Fitting a helical minibinder to a Kangiella DUF3081 protein

A surface that mixes oily side chains with charged ones asks two things of a binder. The oily parts reward being covered, while the charges resist losing their water unless they get a suitable partner in exchange. The site considered here, on a DUF3081 domain-containing protein from Kangiella, poses that problem to a 92-residue minibinder. All structures and binding outcomes below are computed predictions, not measurements.

The target sequence is: MSTDIDIRQALRVFQIIVEQGERRGNRHYFKGIYATSGFDGYDVELTDEKVTLSIYFHSRFDLGYKNQLDKEAFLDRIAKIDALRKSKASE

The starting design is: SEEELEELDLFIFAQAAQARARLEDLRNSPAMERGLRSLRRFHRRFVREIRRARRRGEISEEEMEELVRRAREDARRIIREAEAAREAEAAQ

Co-folded model of the target and the binder:
């Protein structure tokens, strides 16, 4: 059973993290989320070190997590970061 | 569709952003500067292609896949060439 993920939201959050976050080696970090470019057929990775979202073109993705609470916390963080952009865009 | 064009645009931004970060790790070198110029040309070309697709109101799945493939290849090539140039500079 697949989980509905807002892929465009996740890609927007990747952009925010790269533009506003801190470079940490080969990753960027912002407000609890690390962003990297992937290898082996995926191009964007977001992780809070418990949950990992790997994004491929055409809205394909893999989401790695151990339990529902970790997944929900991760997705909530993603949405909160994206809201920083939406609040600004509403102006 | 419009949703597919937005996804493509964001995806290409991600490729360009990661390449830029990698190039900036070559700090204050001619290799970095050349790599950044190449990346800007790549990005400008890609932006033009997406704008053209938006004016047409459509983009085929084959065209989207080709643009994605080119973006990946060109970004990786730019990084590889800049890293090789940096190594050559250090070996002098």
């Amino acid at each position: 059973m697949s989980t509905d993920i807002d892929i465009r939201q996740a890609l927007r959050v990747f952009q925010i993290i790269v533009e506003q976050g801190e470079r940490r080696g080969n990753r960027h970090y912002f407000k609890g989320i690390y962003a990297t470019s992937g290898f082996d057929g995926y191009d964007v990775e977001l992780t809070d070190e418990k949950v990992t979202l790997s994004i491929y073109f055409h809205s394909r993705f893999d989401l790695g997590y151990k339990n529902q609470l970790d997944k929900e916390a991760f997705l909530d963080r993603i949405a909160k970061i994206d809201a920083l952009r939406k609040s600004k865009a509403s102006e | 569709s419009e949703e597919e064009l937005e996804e493509l645009d964001l995806f290409i931004f991600a490729q360009a952003a990661q390449a830029r970060a990698r190039l900036e790790d070559l700090r204050n070198s001619p290799a970095m500067e050349r790599g950044l110029r190449s990346l800007r040309r790549f990005h400008r070309r890609f932006v033009r292609e997406i704008r053209r697709a938006r004016r047409r109101g459509e983009i085929s799945e084959e065209e989207m896949e080709e643009l994605v493939r080119r973006a990946r290849e060109d970004a990786r090539r730019i990084i590889r060439e800049a890293e090789a140039a940096r190594e050559a500079e250090a070996a002098q």

Target residues are always labelled as such, and all others belong to the binder. At the start, the binder's first helix supplies most of the interface. E3 and E6 form salt bridges with target R8, L10 and A14 lie against target L11 and F14, and D25 pairs with target R23. E7, L8 and F11 gather around target F57, joined by M64 and V68 from the third helix. Each step modifies the best design so far, called the template, and is judged against it.

Step 1 makes the substitution F13→K, and predicted affinity is higher. In the first helix, the phenylalanine lay against target Q15 and E19, whereas lysine only grazes target Q15. L10 also gains contact with target R8. A flexible, charged side chain plausibly suits this polar patch better than an oily ring, although no new salt bridge appears. This variant becomes the template.

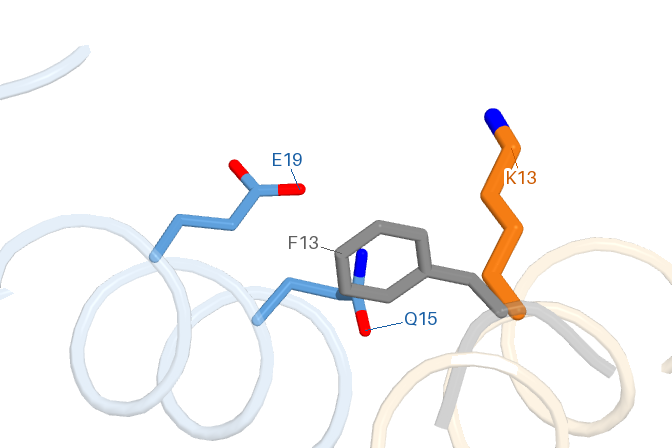
F13→K beside target Q15 and E19, with the old side chain in gray, the new one in orange and target residues in blue. Only one of the repeated predictions is pictured each time, with dashes for its possible hydrogen bonds; the text counts only contacts that most of the models share.

Step 2 applies E6→Y, L8→F, F11→L and A75→V, and predicted binding is greatly reduced. The variant has no reliable modelled placement, so only the old contacts offer clues. Tyrosine cannot keep the salt bridge from E6 to target R8, and leucine removes the ring that met target Y56 and F57. Either loss could matter, and the template stays.

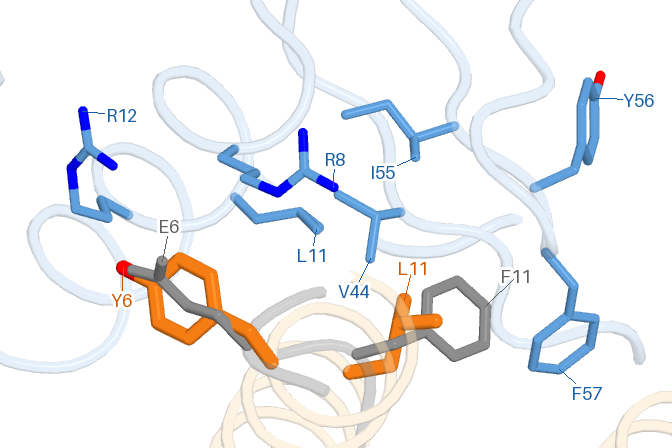
F11→L and E6→Y with target R8, R12, Y56 and F57.

In step 3, the combination of L8→W, F11→Y, K13→S and V68→I is predicted to disfavor complex formation. L8, F11 and V68 all touched target F57, and all become larger. Crowding around that ring is a reasonable guess, but the new complex is too uncertain to confirm it.

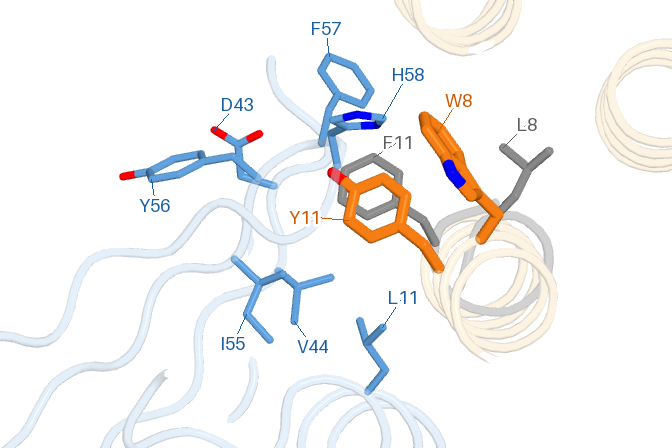
F11→Y and L8→W with target D43, Y56, F57 and H58.

Step 4 brings L8→I, L10→F, A75→L and R76→K, which seem to hurt modelled binding. I8 still reaches target F57, and position 75 still only skims target F39. However, L10 touched target R8, L11 and R12, while F10 keeps only target L11. In the third helix, K76 loses the salt bridge that arginine made with target D40, showing that keeping a charge need not preserve its pairing. These losses may explain the decline.

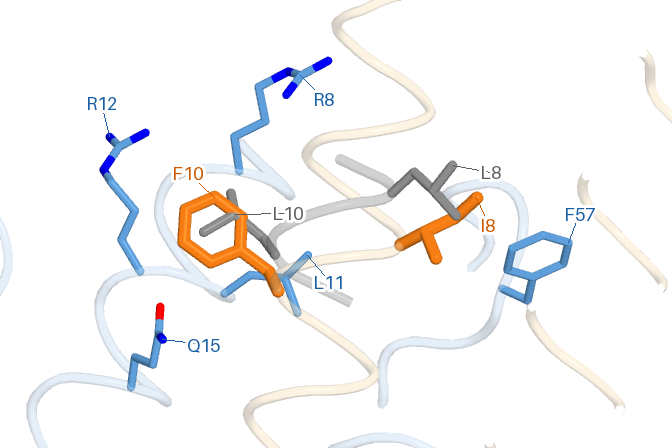
L10→F and L8→I with target R8, L11, R12 and F57.

With A14→M, A21→F, D25→R and V68→I in place for step 5, predicted engagement is far worse than the template's. No dependable arrangement emerges. Methionine needs more room than alanine did against target F14, and the salt bridge from D25 to target R23 is removed, but the effects of these substitutions cannot be separated.

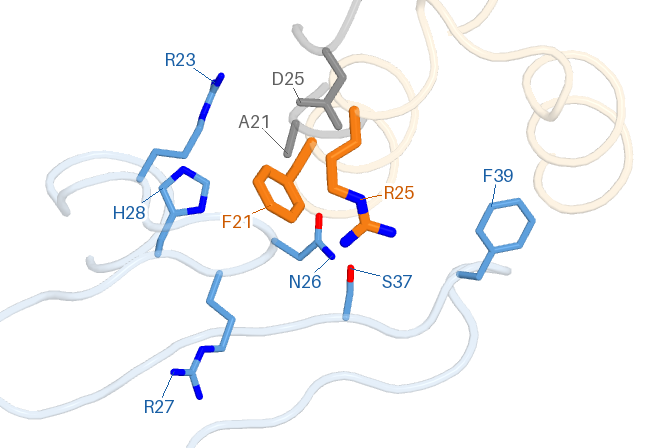
A21→F and D25→R with target R23, N26, R27 and H28.

Step 6, with F11→R, Q18→N, A21→R and E65→R, is a roughly neutral change in predicted binding. The binder shifts. R11 lies along target L11 and F57 and hydrogen bonds to the backbone of target Y42, illustrating how arginine offers both a greasy stem and a polar tip. R21 bonds to the backbone of target V18 and G21. Meanwhile, position 18 loses its hydrogen bond to target S37, and position 65 leaves target H58. Gains and losses appear to cancel, and the template is retained.

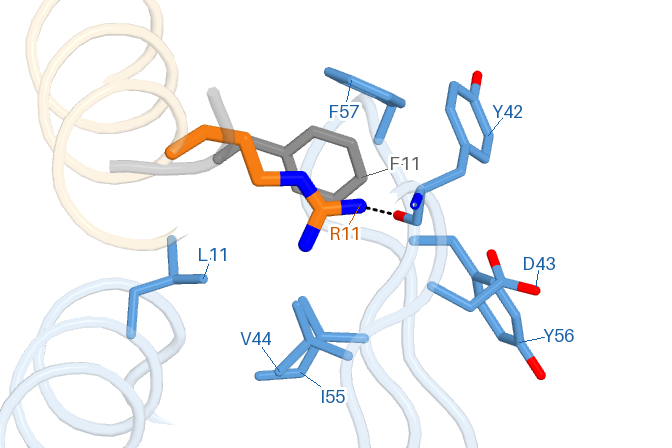
F11→R with target L11, Y42, Y56 and F57.

Step 7 combines E3→R, F11→R, Q18→N and R22→V, and predicted affinity is lower. The new contacts cannot be read reliably. Because F11→R and Q18→N were tolerated in the previous combination, suspicion falls on reversing the charge that paired with target R8, or on shortening R22, which touched target F39. The shared substitutions might also have depended on their earlier companions.

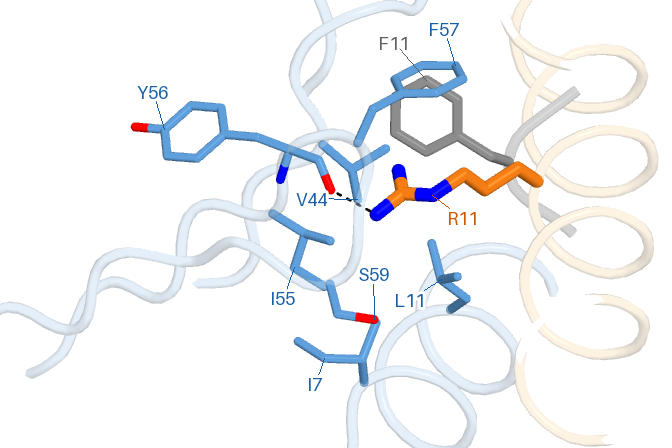
F11→R with target I7, L11, I55 and F57.

Step 8 applies E7→F, K13→N and R20→Q, and binding is expected to be reduced. E7 hydrogen bonded to the backbone of target H58 and S59 and to the serine's side chain. Phenylalanine finds oily neighbors in target I7, L11 and I55 but cannot replace those bonds, and the binder shifts, losing third-helix contacts with target F57 and H58. Positions 13 and 20 have little or no contact either way, making position 7 the likeliest cause.

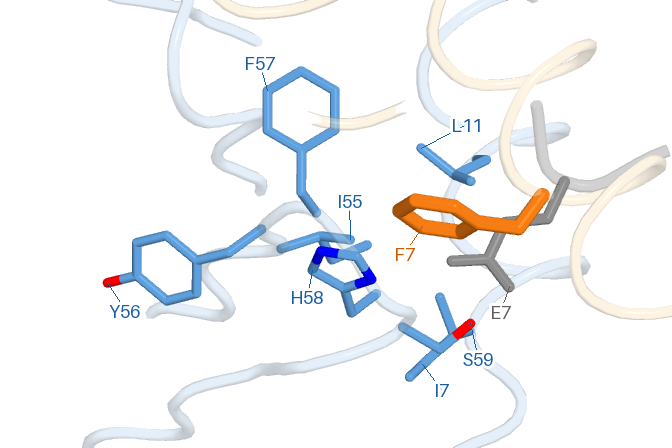
E7→F with target I7, L11, I55, H58 and S59.

In step 9, Q18→N, A21→F and H43→R likely leave modelled complex formation about unchanged. N18 trades a hydrogen bond to target S37 for one to the backbone of target D43. F21 spreads over target R23, N26 and H28, but the backbone bond from position 21 to target R23 disappears, and R22 leaves target F39. Position 43 makes no lasting contact. The template stays.

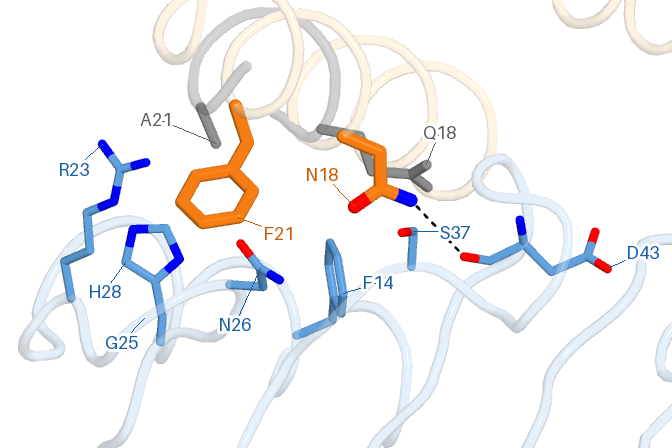
Q18→N and A21→F with target R23, N26, H28, S37 and D43.

Step 10 introduces E7→R, K13→A, A14→M and E61→D, which seem to hurt predicted binding badly. The binder finds no convincing position. Arginine cannot accept hydrogen bonds as E7 could at the loop holding target H58 and S59, and it brings positive charge near target R8. Methionine again adds bulk opposite target F14. Both are plausible liabilities, though neither is isolated.

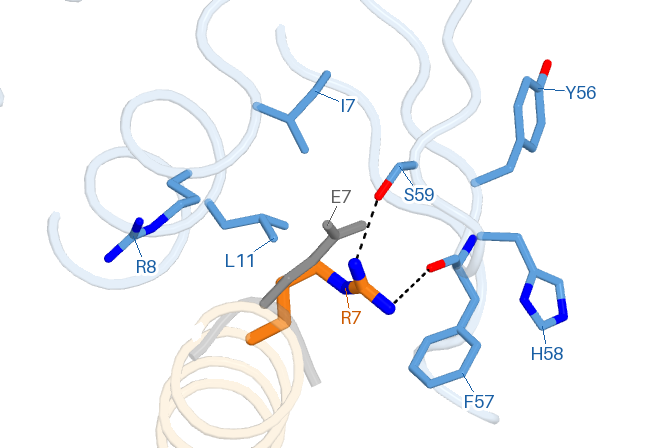
E7→R with target R8, F57, H58 and S59.

With E7→H, Q18→N and M32→F in place for step 11, the target is predicted to be engaged better. The binder shifts, and H7 hydrogen bonds to the backbone of target Y56, F57 and S59. N18 keeps contact with target F14 but releases target S37. The binder's Q15 now bonds to that serine and to the backbone of target D43, while F11 reaches target I55. F32, in the second helix, has no stable target contact. The gain may come from this reorganized polar network, and all three substitutions enter the template.

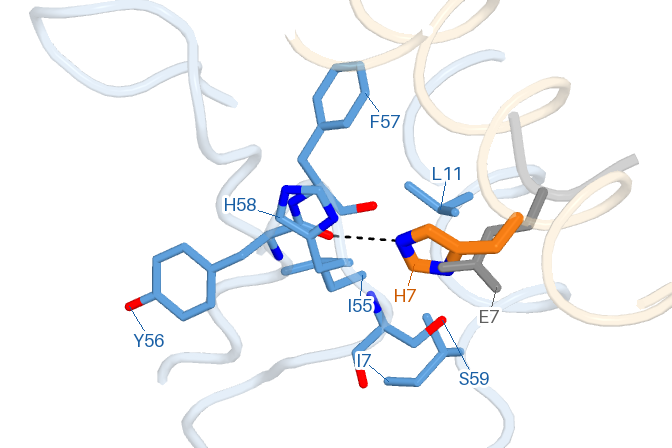
E7→H with target Y56, F57, H58 and S59.

Step 12, with E4→R, H7→E and A21→F, is a predicted setback. Position 4 remains peripheral, glutamate recovers its bonds to target H58 and S59, and F21 lies across target R23, N26, R27 and H28. As the binder moves, however, F11 loses target L11 and I55, and the binder's Q15 loses its bond to target S37. Contacts gained at the ends may not repay those lost in the middle.

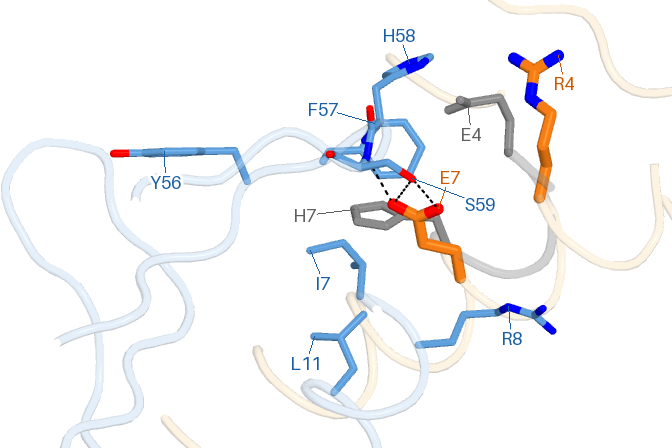
H7→E and E4→R with target R8, F57, H58 and S59.

Step 13 makes R45→E alone, and predicted affinity is far lower. From the second helix, R45 rested against target D40 and Y42 and hydrogen bonded to the aspartate's backbone. Glutamate makes no lasting contact, and the binder's Q15 also loses bonds to target S37 and G41. The likely explanation is that a long, positive hydrogen bond donor suits this acidic loop, whereas a shorter, negative side chain is repelled.

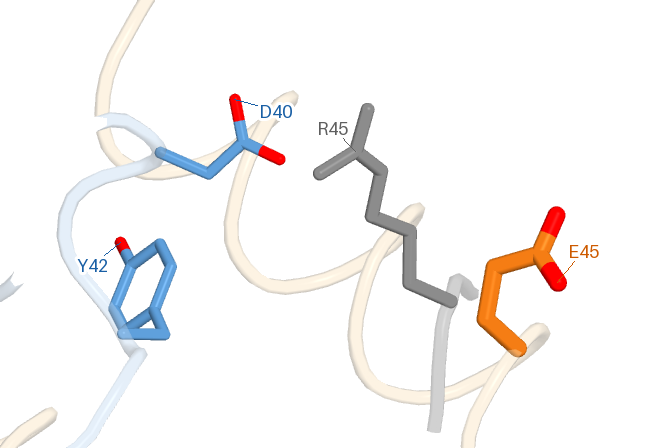
R45→E with target D40 and Y42.

Step 14 applies F11→K, A14→V and E49→R, and expected binding is sharply reduced. There is no trustworthy complex to inspect. In the template, F11 sits among target L11, D43, V44, I55, Y56 and F57, a largely oily setting where lysine's charge could be costly. Valine may crowd target F14, and replacing E49 disturbs a hydrogen bond to target H58.

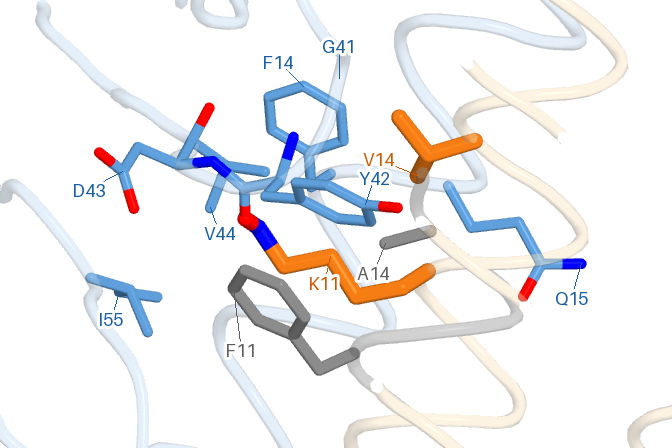
F11→K and A14→V with target F14, D43, V44 and I55.

In step 15, A21→F by itself is predicted to strongly disfavor complex formation. Alanine only brushed target V18 and H28, while phenylalanine makes fuller contact with target R23, N26 and H28. Yet H7 loses its bond to the backbone of target F57, and the binder's Q15 loses its hold on target G41 and V44. The ring may disturb the fit farther along the helix. Since it was tolerated in step 9, its cost apparently depends on the surrounding sequence.

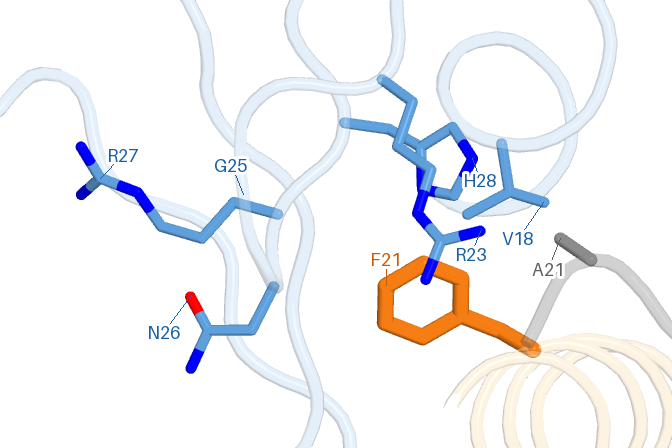
A21→F with target V18, R23, N26 and H28.

Step 16 is F11→H, which seems to hurt computed binding. Histidine keeps target L11, I55, Y56 and F57 as neighbors but loses target D43 and V44. H7 also gives up its bonds to the target backbone, gaining one to the side chain of target S59. A smaller, more polar ring probably fills this hydrophobic space less well.

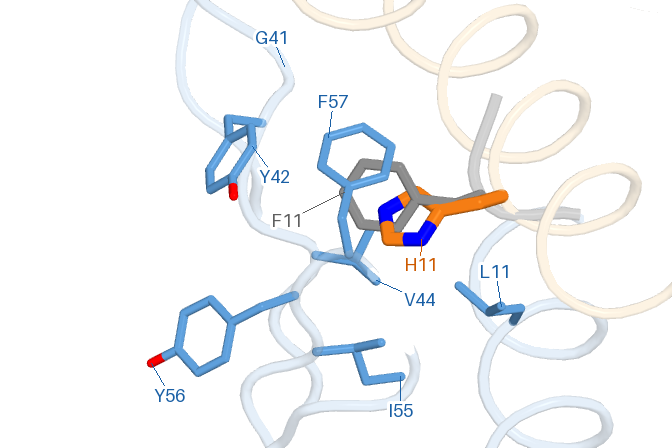
F11→H with target L11, V44, I55, Y56 and F57.

With H7→E, I12→G, N18→W and D25→R in place for step 17, predicted engagement is far better than the template's. Where asparagine touched only target F14, tryptophan spans target F14, H28, T36 and S37. E7 lies against target I7 and R8 and hydrogen bonds to target S59, while position 12 stays out of contact. R25 gives up the salt bridge to target R23 and sits close to that like charge, but bonds to target N26.

The broad tryptophan ring is an attractive explanation, although no variant isolates it. H7→E and D25→R both appeared in losing combinations earlier, a reminder that a group's result is no verdict on each member. All four substitutions join the template.

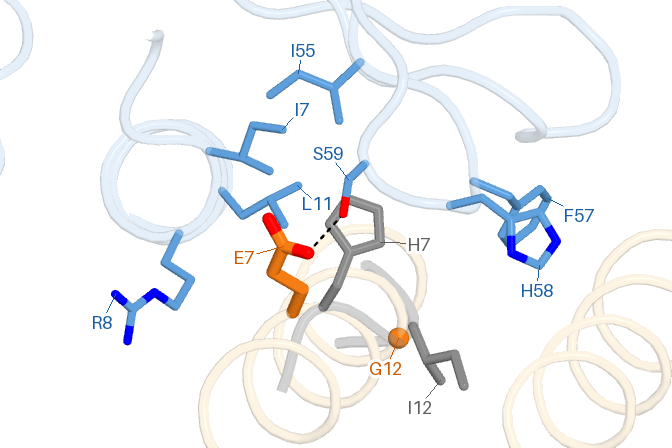
H7→E and I12→G with target I7, R8, F57 and S59.

Step 18, R25→H, is about neutral for predicted binding. Histidine still rests against target R23 and eases the meeting of like charges, but loses the bond to target N26. The backbone of A21 gains a bond to target R23. The exchange looks even, and R25 stays in the template.

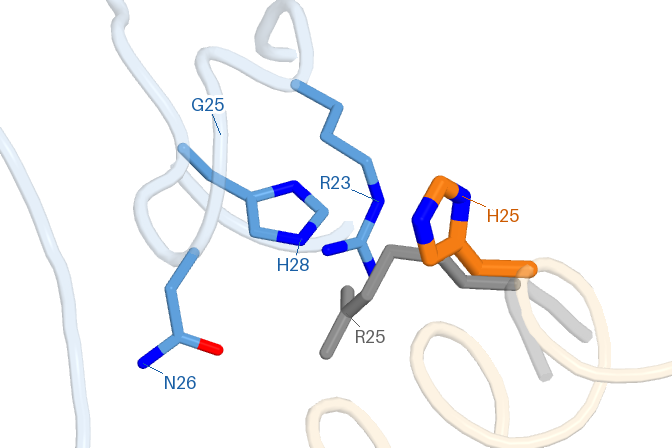
R25→H with target R23, G25, N26 and H28.

Step 19 combines A17→N, F46→W and R52→W, and predicted affinity is lower. N17 gains a hydrogen bond to target E19 but loses alanine's contact with target V18. In the second helix, W46 still meets target F57, while W52 only skims target H58, which arginine contacted more fully. A surface hydrogen bond competes with water, so it may be too little compensation. None of these substitutions is kept.

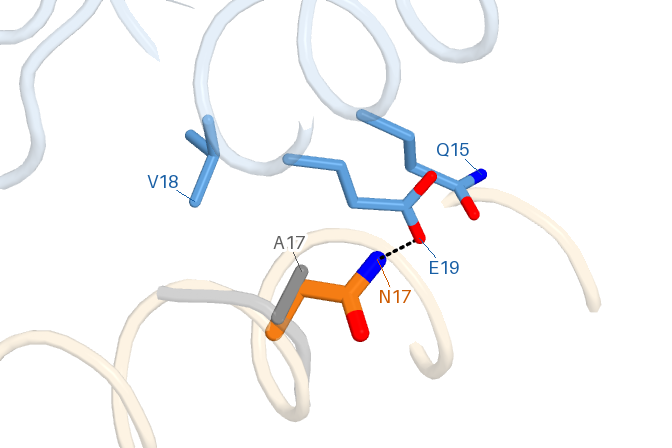
A17→N with target Q15, V18 and E19.

The best design overall comes from step 17. It differs from the start by I12→G, F13→K, Q18→W, D25→R and M32→F, with position 7 back at glutamate. It is predicted to bind far better than the starting design, and its interface is modelled with confidence.

Its sequence is: SEEELEELDLFGKAQAAWARARLERLRNSPAFERGLRSLRRFHRRFVREIRRARRRGEISEEEMEELVRRAREDARRIIREAEAAREAEAAQ

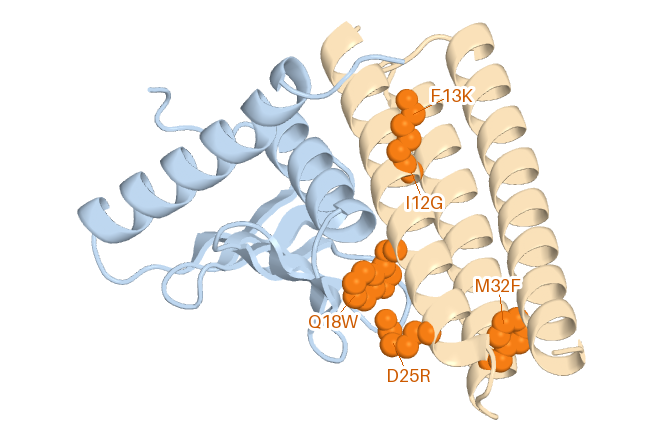
The final complex, with the target in pale blue, the binder in pale orange and side chains that differ from the start as orange spheres.

The predictions favor a first helix with a hydrophobic middle. Phenylalanine at position 11 fits among target L11, V44, I55, Y56 and F57, while the best design's tryptophan at 18 covers target F14 and the adjacent strands. Leucine at 10 and small alanines at 14, 17 and 21 complete that face. Every enlargement at 14 fared badly, though always alongside other substitutions.

Around this middle, the favored residues are mostly polar. E6 pairs with target R8, glutamate or histidine at 7 hydrogen bonds to the region around target S59, and the binder's Q15 bonds to target S37 and the nearby backbone. Lysine is preferred to phenylalanine at 13, and position 25 accepts arginine or histidine. From the second helix, R41 and R45 meet the acidic loop around target D40, F42 and F46 cover target Y42 and F57, and E49 and R52 engage target H58.

The clearest things to avoid, each predicted to weaken binding on its own, are glutamate at 45, histidine at 11 and, in at least one template, phenylalanine at 21. More broadly, the predictions favor new contacts that leave the central hydrophobic fit and its neighboring hydrogen bonds intact.